Student: The target is a class IV adenylate cyclase from Bacteroidota.

Target sequence: MQEIEVKILEIDRDEIEKKLLALGAEKYFEGEMRAVYYDAADGHIHQQGDALRLRKEGSKTVLTYKRAISRQGAKIMEECETEVASMENMQQILSLLGFKPLKETRKFRTSYLLEGCSVVIDEYTGALAHIPPFIEVEATELGRMQAVVKRLGYTPEACKSWSTYELVQHYQKN

Starting minibinder: SKEEKIKKLKELRKQLVEVMMANSDLMILVLWYMHEAGVSDEEIEKVKNIFLEIKSELDEIDFYLFSKIIELENQ

Structure prediction before any mutation:
Amino acid sequence: MQEIEVKILEIDRDEIEKKLLALGAEKYFEGEMRAVYYDAADGHIHQQGDALRLRKEGSKTVLTYKRAISRQGAKIMEECETEVASMENMQQILSLLGFKPLKETRKFRTSYLLEGCSVVIDEYTGALAHIPPFIEVEATELGRMQAVVKRLGYTPEACKSWSTYELVQHYQKN
Amino acid sequence: SKEEKIKKLKELRKQLVEVMMANSDLMILVLWYMHEAGVSDEEIEKVKNIFLEIKSELDEIDFYLFSKIIELENQ
């Protein structure tokens, strides 16, 4: 089974972190994540349904291209990504190639492992700081995800499988 | 006018996002309760893929709306 991921919105960060630690969760990451999305001047990457992202993940910087392809009437997303040594130099390379930054997101992420599931706390900063803190629970088995969600005190009705775009739209003012 | 057309298309995109979110919310509930009812992981995976295909079709509609808005804005 492919990975399944759910978001649970509008959490109390300190309360959730206390609960995770009490349940024996192991922290494996804590740091700022800064992502910049790029496109050509004519917008063709977004127009094709693709994405070009440069993201700093703590001390690590990753360049990612997500490509939308069609196979037998279904859309499939392919990812190609690599680690780069310098975010600043990579930004300059992209600029010299004619790509422009479209948006930048910043969040602080704290990641835990609990009973075979990844449980992360995301807190947007900067332009998206109005989005309240939320958690993401990711698992390769539905039963494991269900068990962790229940132990954290939530019901399936609290689980959202929204993209970042949908999350942003949900909290966008009229 | 051009501005009225853009405004209407943006309004429809907001409605489309609500449909996408409703599809995703329903998917999670369906998968959750199918698993609790003892449905096999193989069958649950097939249902999940149907919901994801529906999402992909909705994304395509949204892209057409977005493309037309950009075209109008560049006139």

Tutor: Every structure and binding verdict here comes from prediction rather than measurement.

Student: What does M20H+W32Q+F66M do to the starting design?

Tutor: It underperforms badly in silico. The binder's W32, on helix 1, packs against the target's Q146, V149, K150 and P156. Glutamine hydrogen-bonds to the P156 backbone but gives up V149 and K150. Binder M66 loosens its hold on target H46, while position 20 stays peripheral. Losing the broad indole ring is the likeliest cost, though the mutations come together.

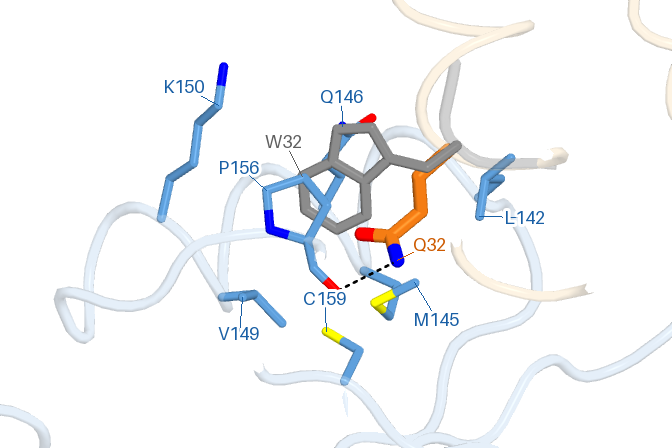
W32Q near target Q146, V149, K150 and P156, with the old side chain gray, the new one orange and target residues blue. In every panel, a dashed line is a polar contact in that particular model; a bond that most other predictions lack is treated as absent in the text.

Student: What about D25Y+D41G+S67F?

Tutor: A weaker binder is expected. The binder's D25, on helix 1, forms a salt bridge with target K160 and a hydrogen bond to W162. Tyrosine trades these for packing on E157 and K160 and a bond to the E157 backbone. The other mutations lie at the fringe, so the lost charge pair may be responsible.

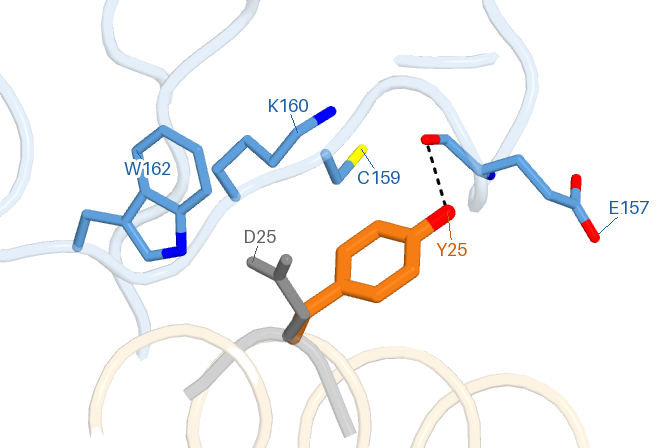
D25Y beside target E157, K160 and W162.

Student: And M21F+E60A?

Tutor: The model rates it less likely to bind. Binder F21 lies against the same target residues as the methionine: W162, E166 and H170. On helix 2, E60A removes only a glancing contact with target K75. The contacts don't explain the drop, though a rigid ring may fit less comfortably.

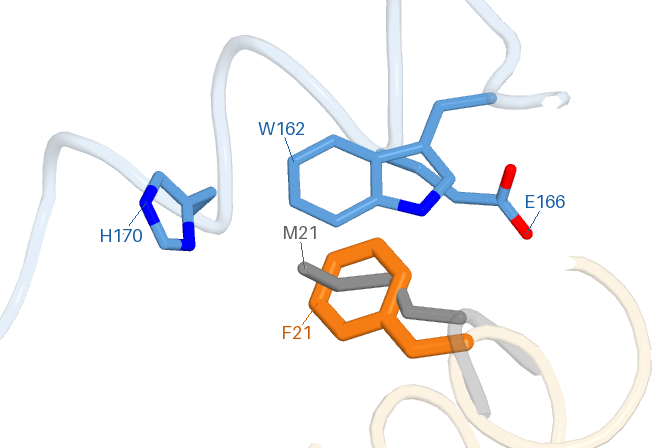
M21F with target W162, E166 and H170.

Student: How does R13H+S24H fare?

Tutor: Far worse in silico. Yet both helix 1 histidines gain hydrogen bonds, H13 to target Y165 and H24 to target E166 and the S161 backbone. Meanwhile, binder K55 loses its salt bridge to E166, and binder I44 leaves target L142. A bulkier residue at 24 may disturb how the helices sit.

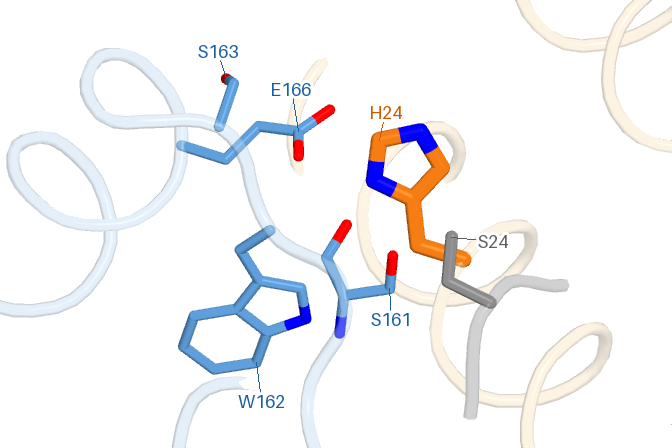
S24H among target S161, W162 and E166.

Student: What happens with L31N+K48I?

Tutor: The design becomes much less likely to bind, by the model. Binder L31 only brushes target I4 and L142, and K48 brushes target Q2 and E3. Afterward only the touch on L142 remains, and the binder shifts, pulling its I28 off target V6 and its H35 off L142. These lightly touching residues may help position the helices.

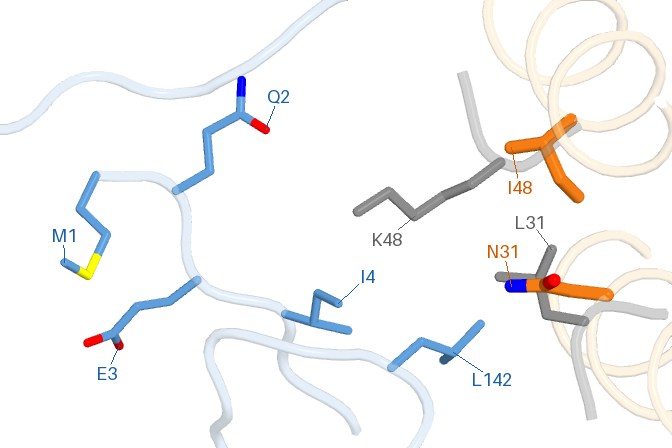
L31N and K48I near target Q2, E3, I4 and L142.

Student: What comes of M20L+M21Q?

Tutor: It outperforms the start in silico and becomes the working design. Binder L20 packs on target E166, which M20 hardly reaches. Q21 gives up target H170 but keeps W162 and E166, adding a hydrogen bond to the E166 backbone. Glutamine offers methionine's reach with a polar tip, which plausibly suits this partly polar patch, but either mutation could supply the gain.

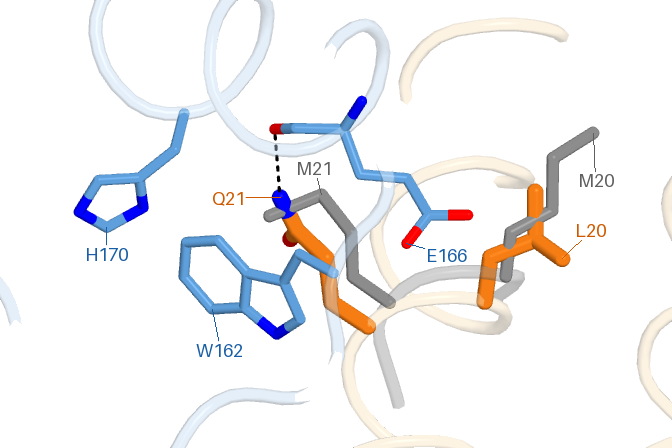
M21Q and M20L with target W162, E166 and H170.

Student: On that design, what does E36A+F63L+F66M do?

Tutor: Predicted binding holds level, so the working design stays. Binder A36 loses the salt bridge to target K150. On helix 2, L63 packs on target Q47 and G49, M66 maintains contact with H46, and binder E60 pairs with target K75. Either the K150 bridge is dispensable or these gains offset it.

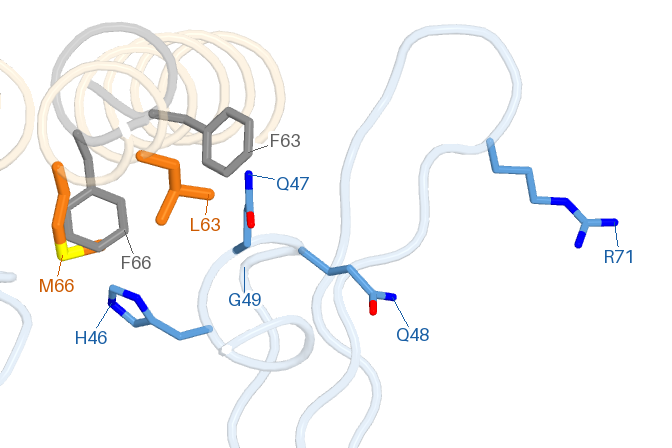
F63L and F66M facing target H46, Q47 and G49.

Student: And R13K+F66Y?

Tutor: It performs about the same in silico and isn't kept. Binder R13 hydrogen-bonds to target Y165 in the working design, and lysine, another long donor, does likewise. Binder Y66 loses phenylalanine's packing on target H46, suggesting that this contact matters little.

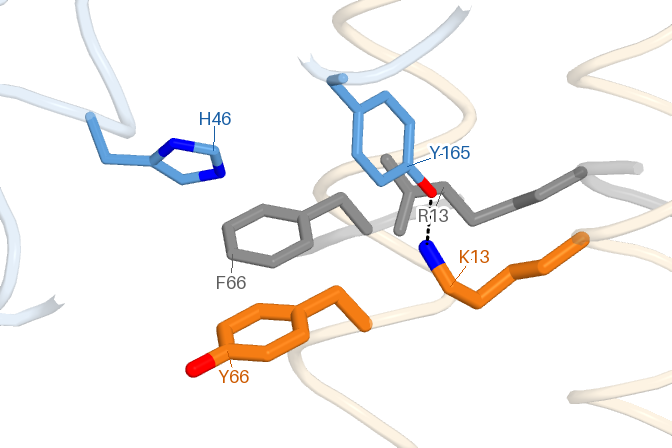
R13K and F66Y with target Y165 and H46.

Student: What is the prediction for W32E+L52S?

Tutor: A much weaker binder. At binder position 32, glutamate retains target Q146 and P156 but loses M145, V149 and K150. Binder E36 also loses its bridge to K150. Position 52 has no stable target contact either way, though serine could weaken the binder's own packing. As with W32Q, a smaller polar group seems a poor cover for this largely nonpolar surface.

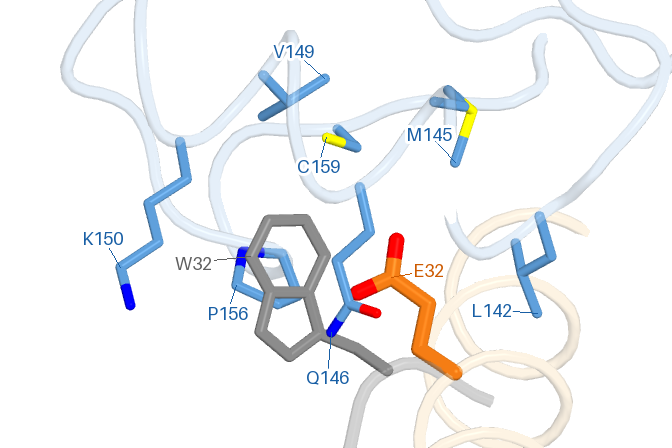
W32E near target M145, Q146, V149, K150 and P156.

Student: How about Q21F+L52I?

Tutor: It underperforms by a wide margin in silico. Binder F21 still packs on target W162 and E166 but cannot make glutamine's hydrogen bond to the E166 backbone. Binder R13 and V17 both lose target Y165, while I52 merely grazes target K75. Both designs with F21 fall behind, hinting that the ring sits badly here.

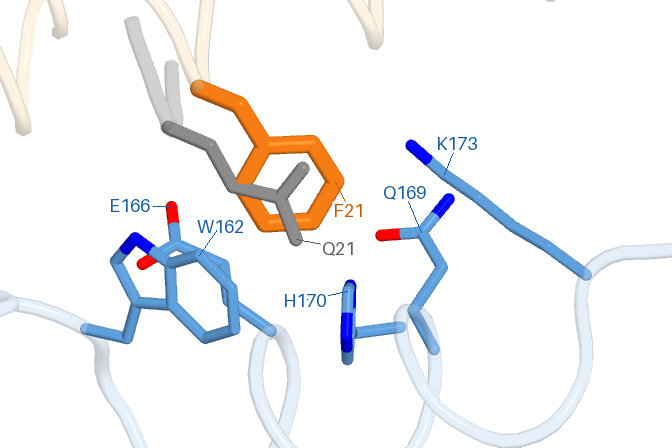
Q21F beside target W162 and E166.

Student: What does S24G+E45Q+F63Q give?

Tutor: A design expected to bind more strongly, so it becomes the working design. On helix 2, binder Q45 packs on target Q2 and bonds to its backbone, where glutamate scarcely touches. Q63 replaces a ring grazing target Q47 with an amide lightly touching Q47, Q48, G49 and K75, plausibly a better match for that polar edge. G24 gives up serine's bond to target S161, while the binder's Q21 backbone gains one to W162, perhaps through a closer approach. No mutation can be credited alone.

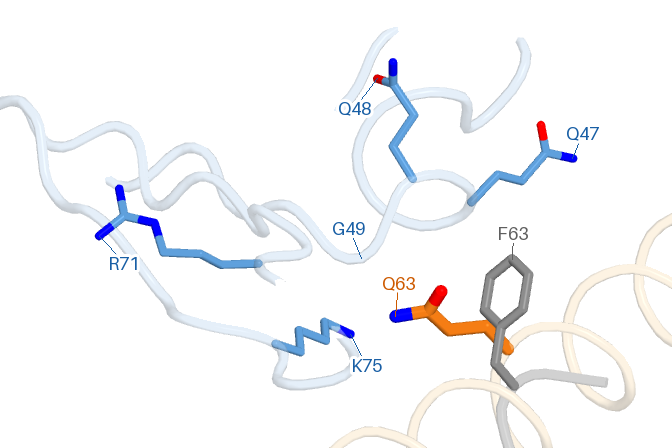
F63Q near target Q47, Q48, G49 and K75.

Student: What about I44Y+K48T?

Tutor: By the model, it is far less likely to bind. Binder I44 packs on target M1 and L142, and tyrosine keeps only L142. Binder K48 now bonds to the target's E3 backbone, a link the short threonine loses, and binder Q45 stops packing on Q2. Helix 2 appears to lose its grip on the target's N-terminus.

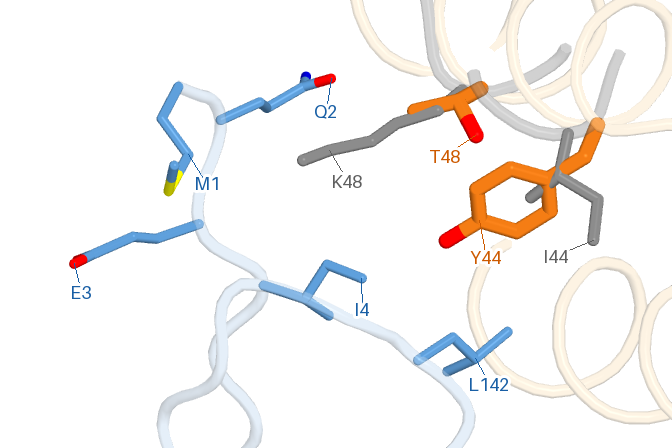
I44Y and K48T near target M1, Q2, E3 and L142.

Student: And Q21M+S56D?

Tutor: Expect a weaker binder. Restoring methionine at binder position 21 preserves packing on target W162 and E166 but removes the hydrogen bonds to both. D56 packs on target K75 as serine does, and binder K55 loses its bridge to E166. This supports a role for glutamine's amide, although S56D may contribute.

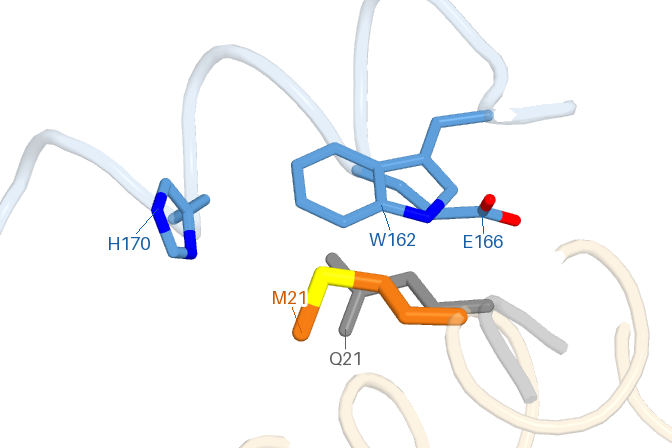
Q21M with target W162, E166 and H170.

Student: How does H35Q+E60D turn out?

Tutor: Essentially unchanged in silico, and the working design stands. Binder Q35, late in helix 1, retains histidine's packing on target L142 and Q146 without its hydrogen bond to Q146. Neither acid at binder position 60 holds a lasting contact. Packing at 35 seems to be enough.

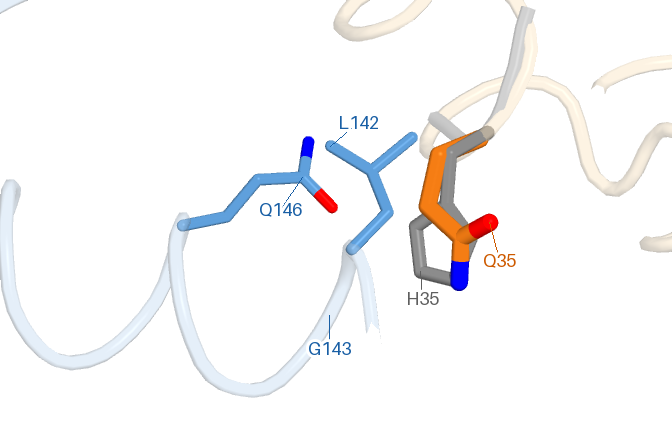
H35Q beside target L142 and Q146.

Student: What if the pair is H35Q+S67N?

Tutor: It is about as likely to bind as the working design, by the model, and isn't adopted. Binder Q35 behaves as before. Binder N67 packs on target Q47 and bonds to its backbone, where serine only brushes it, yet this added contact at the edge brings no net benefit.

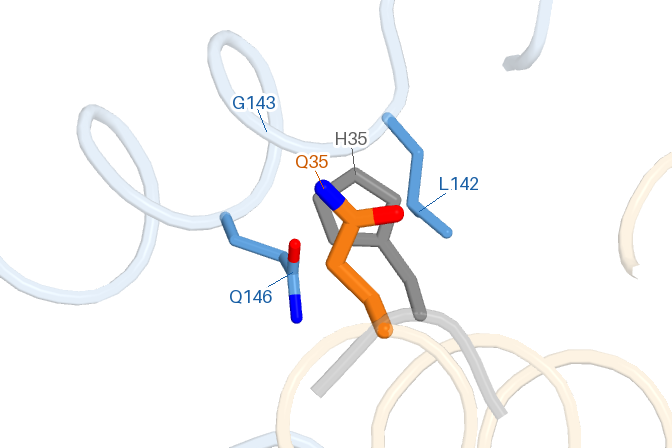
H35Q with target L142, G143 and Q146.

Student: What does K48Y+E60D+I70F do?

Tutor: It ties in silico, leaving the working design in place. Binder Y48 keeps the bond to the target's E3 backbone and adds packing on M1, Q2 and I4. D60 pairs with target K75 and F70 packs on Q47, while binder W32 loses target M145 and Q45 loses packing on Q2. Unlike isoleucine or threonine, tyrosine can bond at long reach, which may be why position 48 tolerates it.

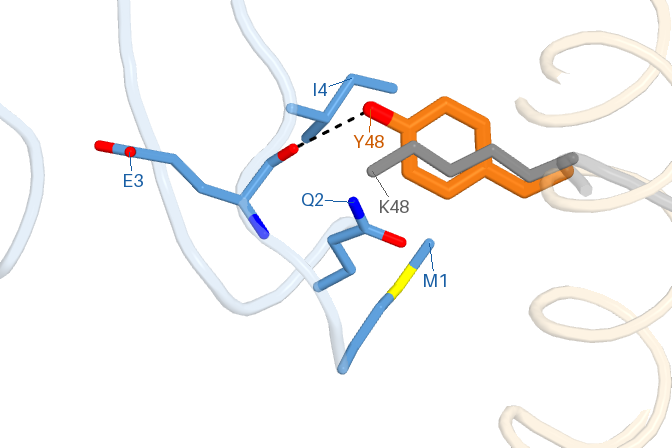
K48Y alongside target M1, Q2, E3 and I4.

Student: And I28L+L29G+E53D?

Tutor: It underperforms in silico. Binder I28, midway along helix 1, packs on target I4, V6 and S161; leucine keeps V6 but swaps the others for C159. G29 loses all of leucine's packing on target P156 and E157, and glycine may also loosen the helix. Binder position 53 is marginal either way, so the lost central packing is the probable cause.

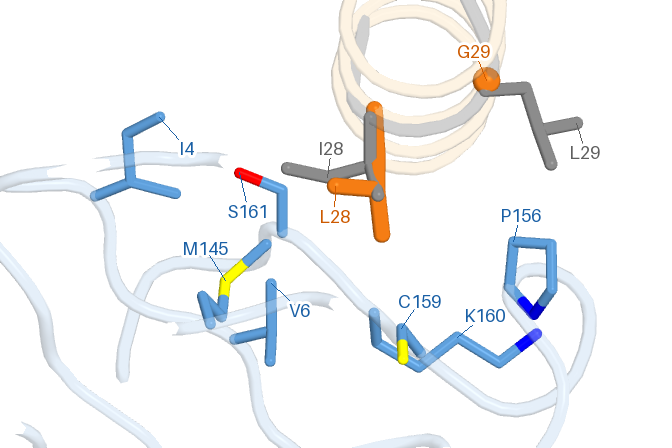
I28L and L29G near target I4, V6, P156, C159 and S161.

Student: Which design comes out best overall?

Tutor: The one carrying M20L+M21Q+S24G+E45Q+F63Q. It is expected to be a much stronger binder than the start, and its interface is modelled with confidence.

Final sequence: SKEEKIKKLKELRKQLVEVLQANGDLMILVLWYMHEAGVSDEEIQKVKNIFLEIKSELDEIDQYLFSKIIELENQ

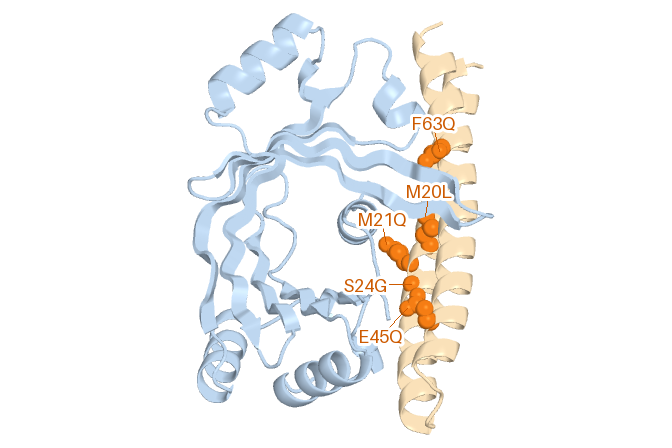
The final complex, with the target pale blue, the binder pale orange and side chains that differ from the start as orange spheres.

Student: So what does this target want from a binder?

Tutor: With the caveat that every trial combines mutations, the predictions favor a hydrophobic center on helix 1: binder W32 across the target's M145 to P156 patch, I28 against I4 and V6, and L29 against P156 and E157. Beside it they favor well-placed polar groups, with binder D25 pairing with target K160, and Q21, next to L20, bonding to W162 and E166. Binder position 24 does best small.

On helix 2, they favor binder I44 against target M1 and L142, Q45 at Q2, and a long hydrogen-bond donor at 48 for the E3 backbone. Binder K55 pairs with target E166, and several weaker designs lose that bridge. Binder positions 35, 36, 60, 63, 66, 67 and 70 look more forgiving.

The predictions argue against smaller polar residues at binder positions 31 and 32, rings at 21, 24, 25 and 44, glycine at 29 and short branched side chains at 48. They also give little reward for extra contacts at the rim, so the central packing and the backbone hydrogen bonds come first.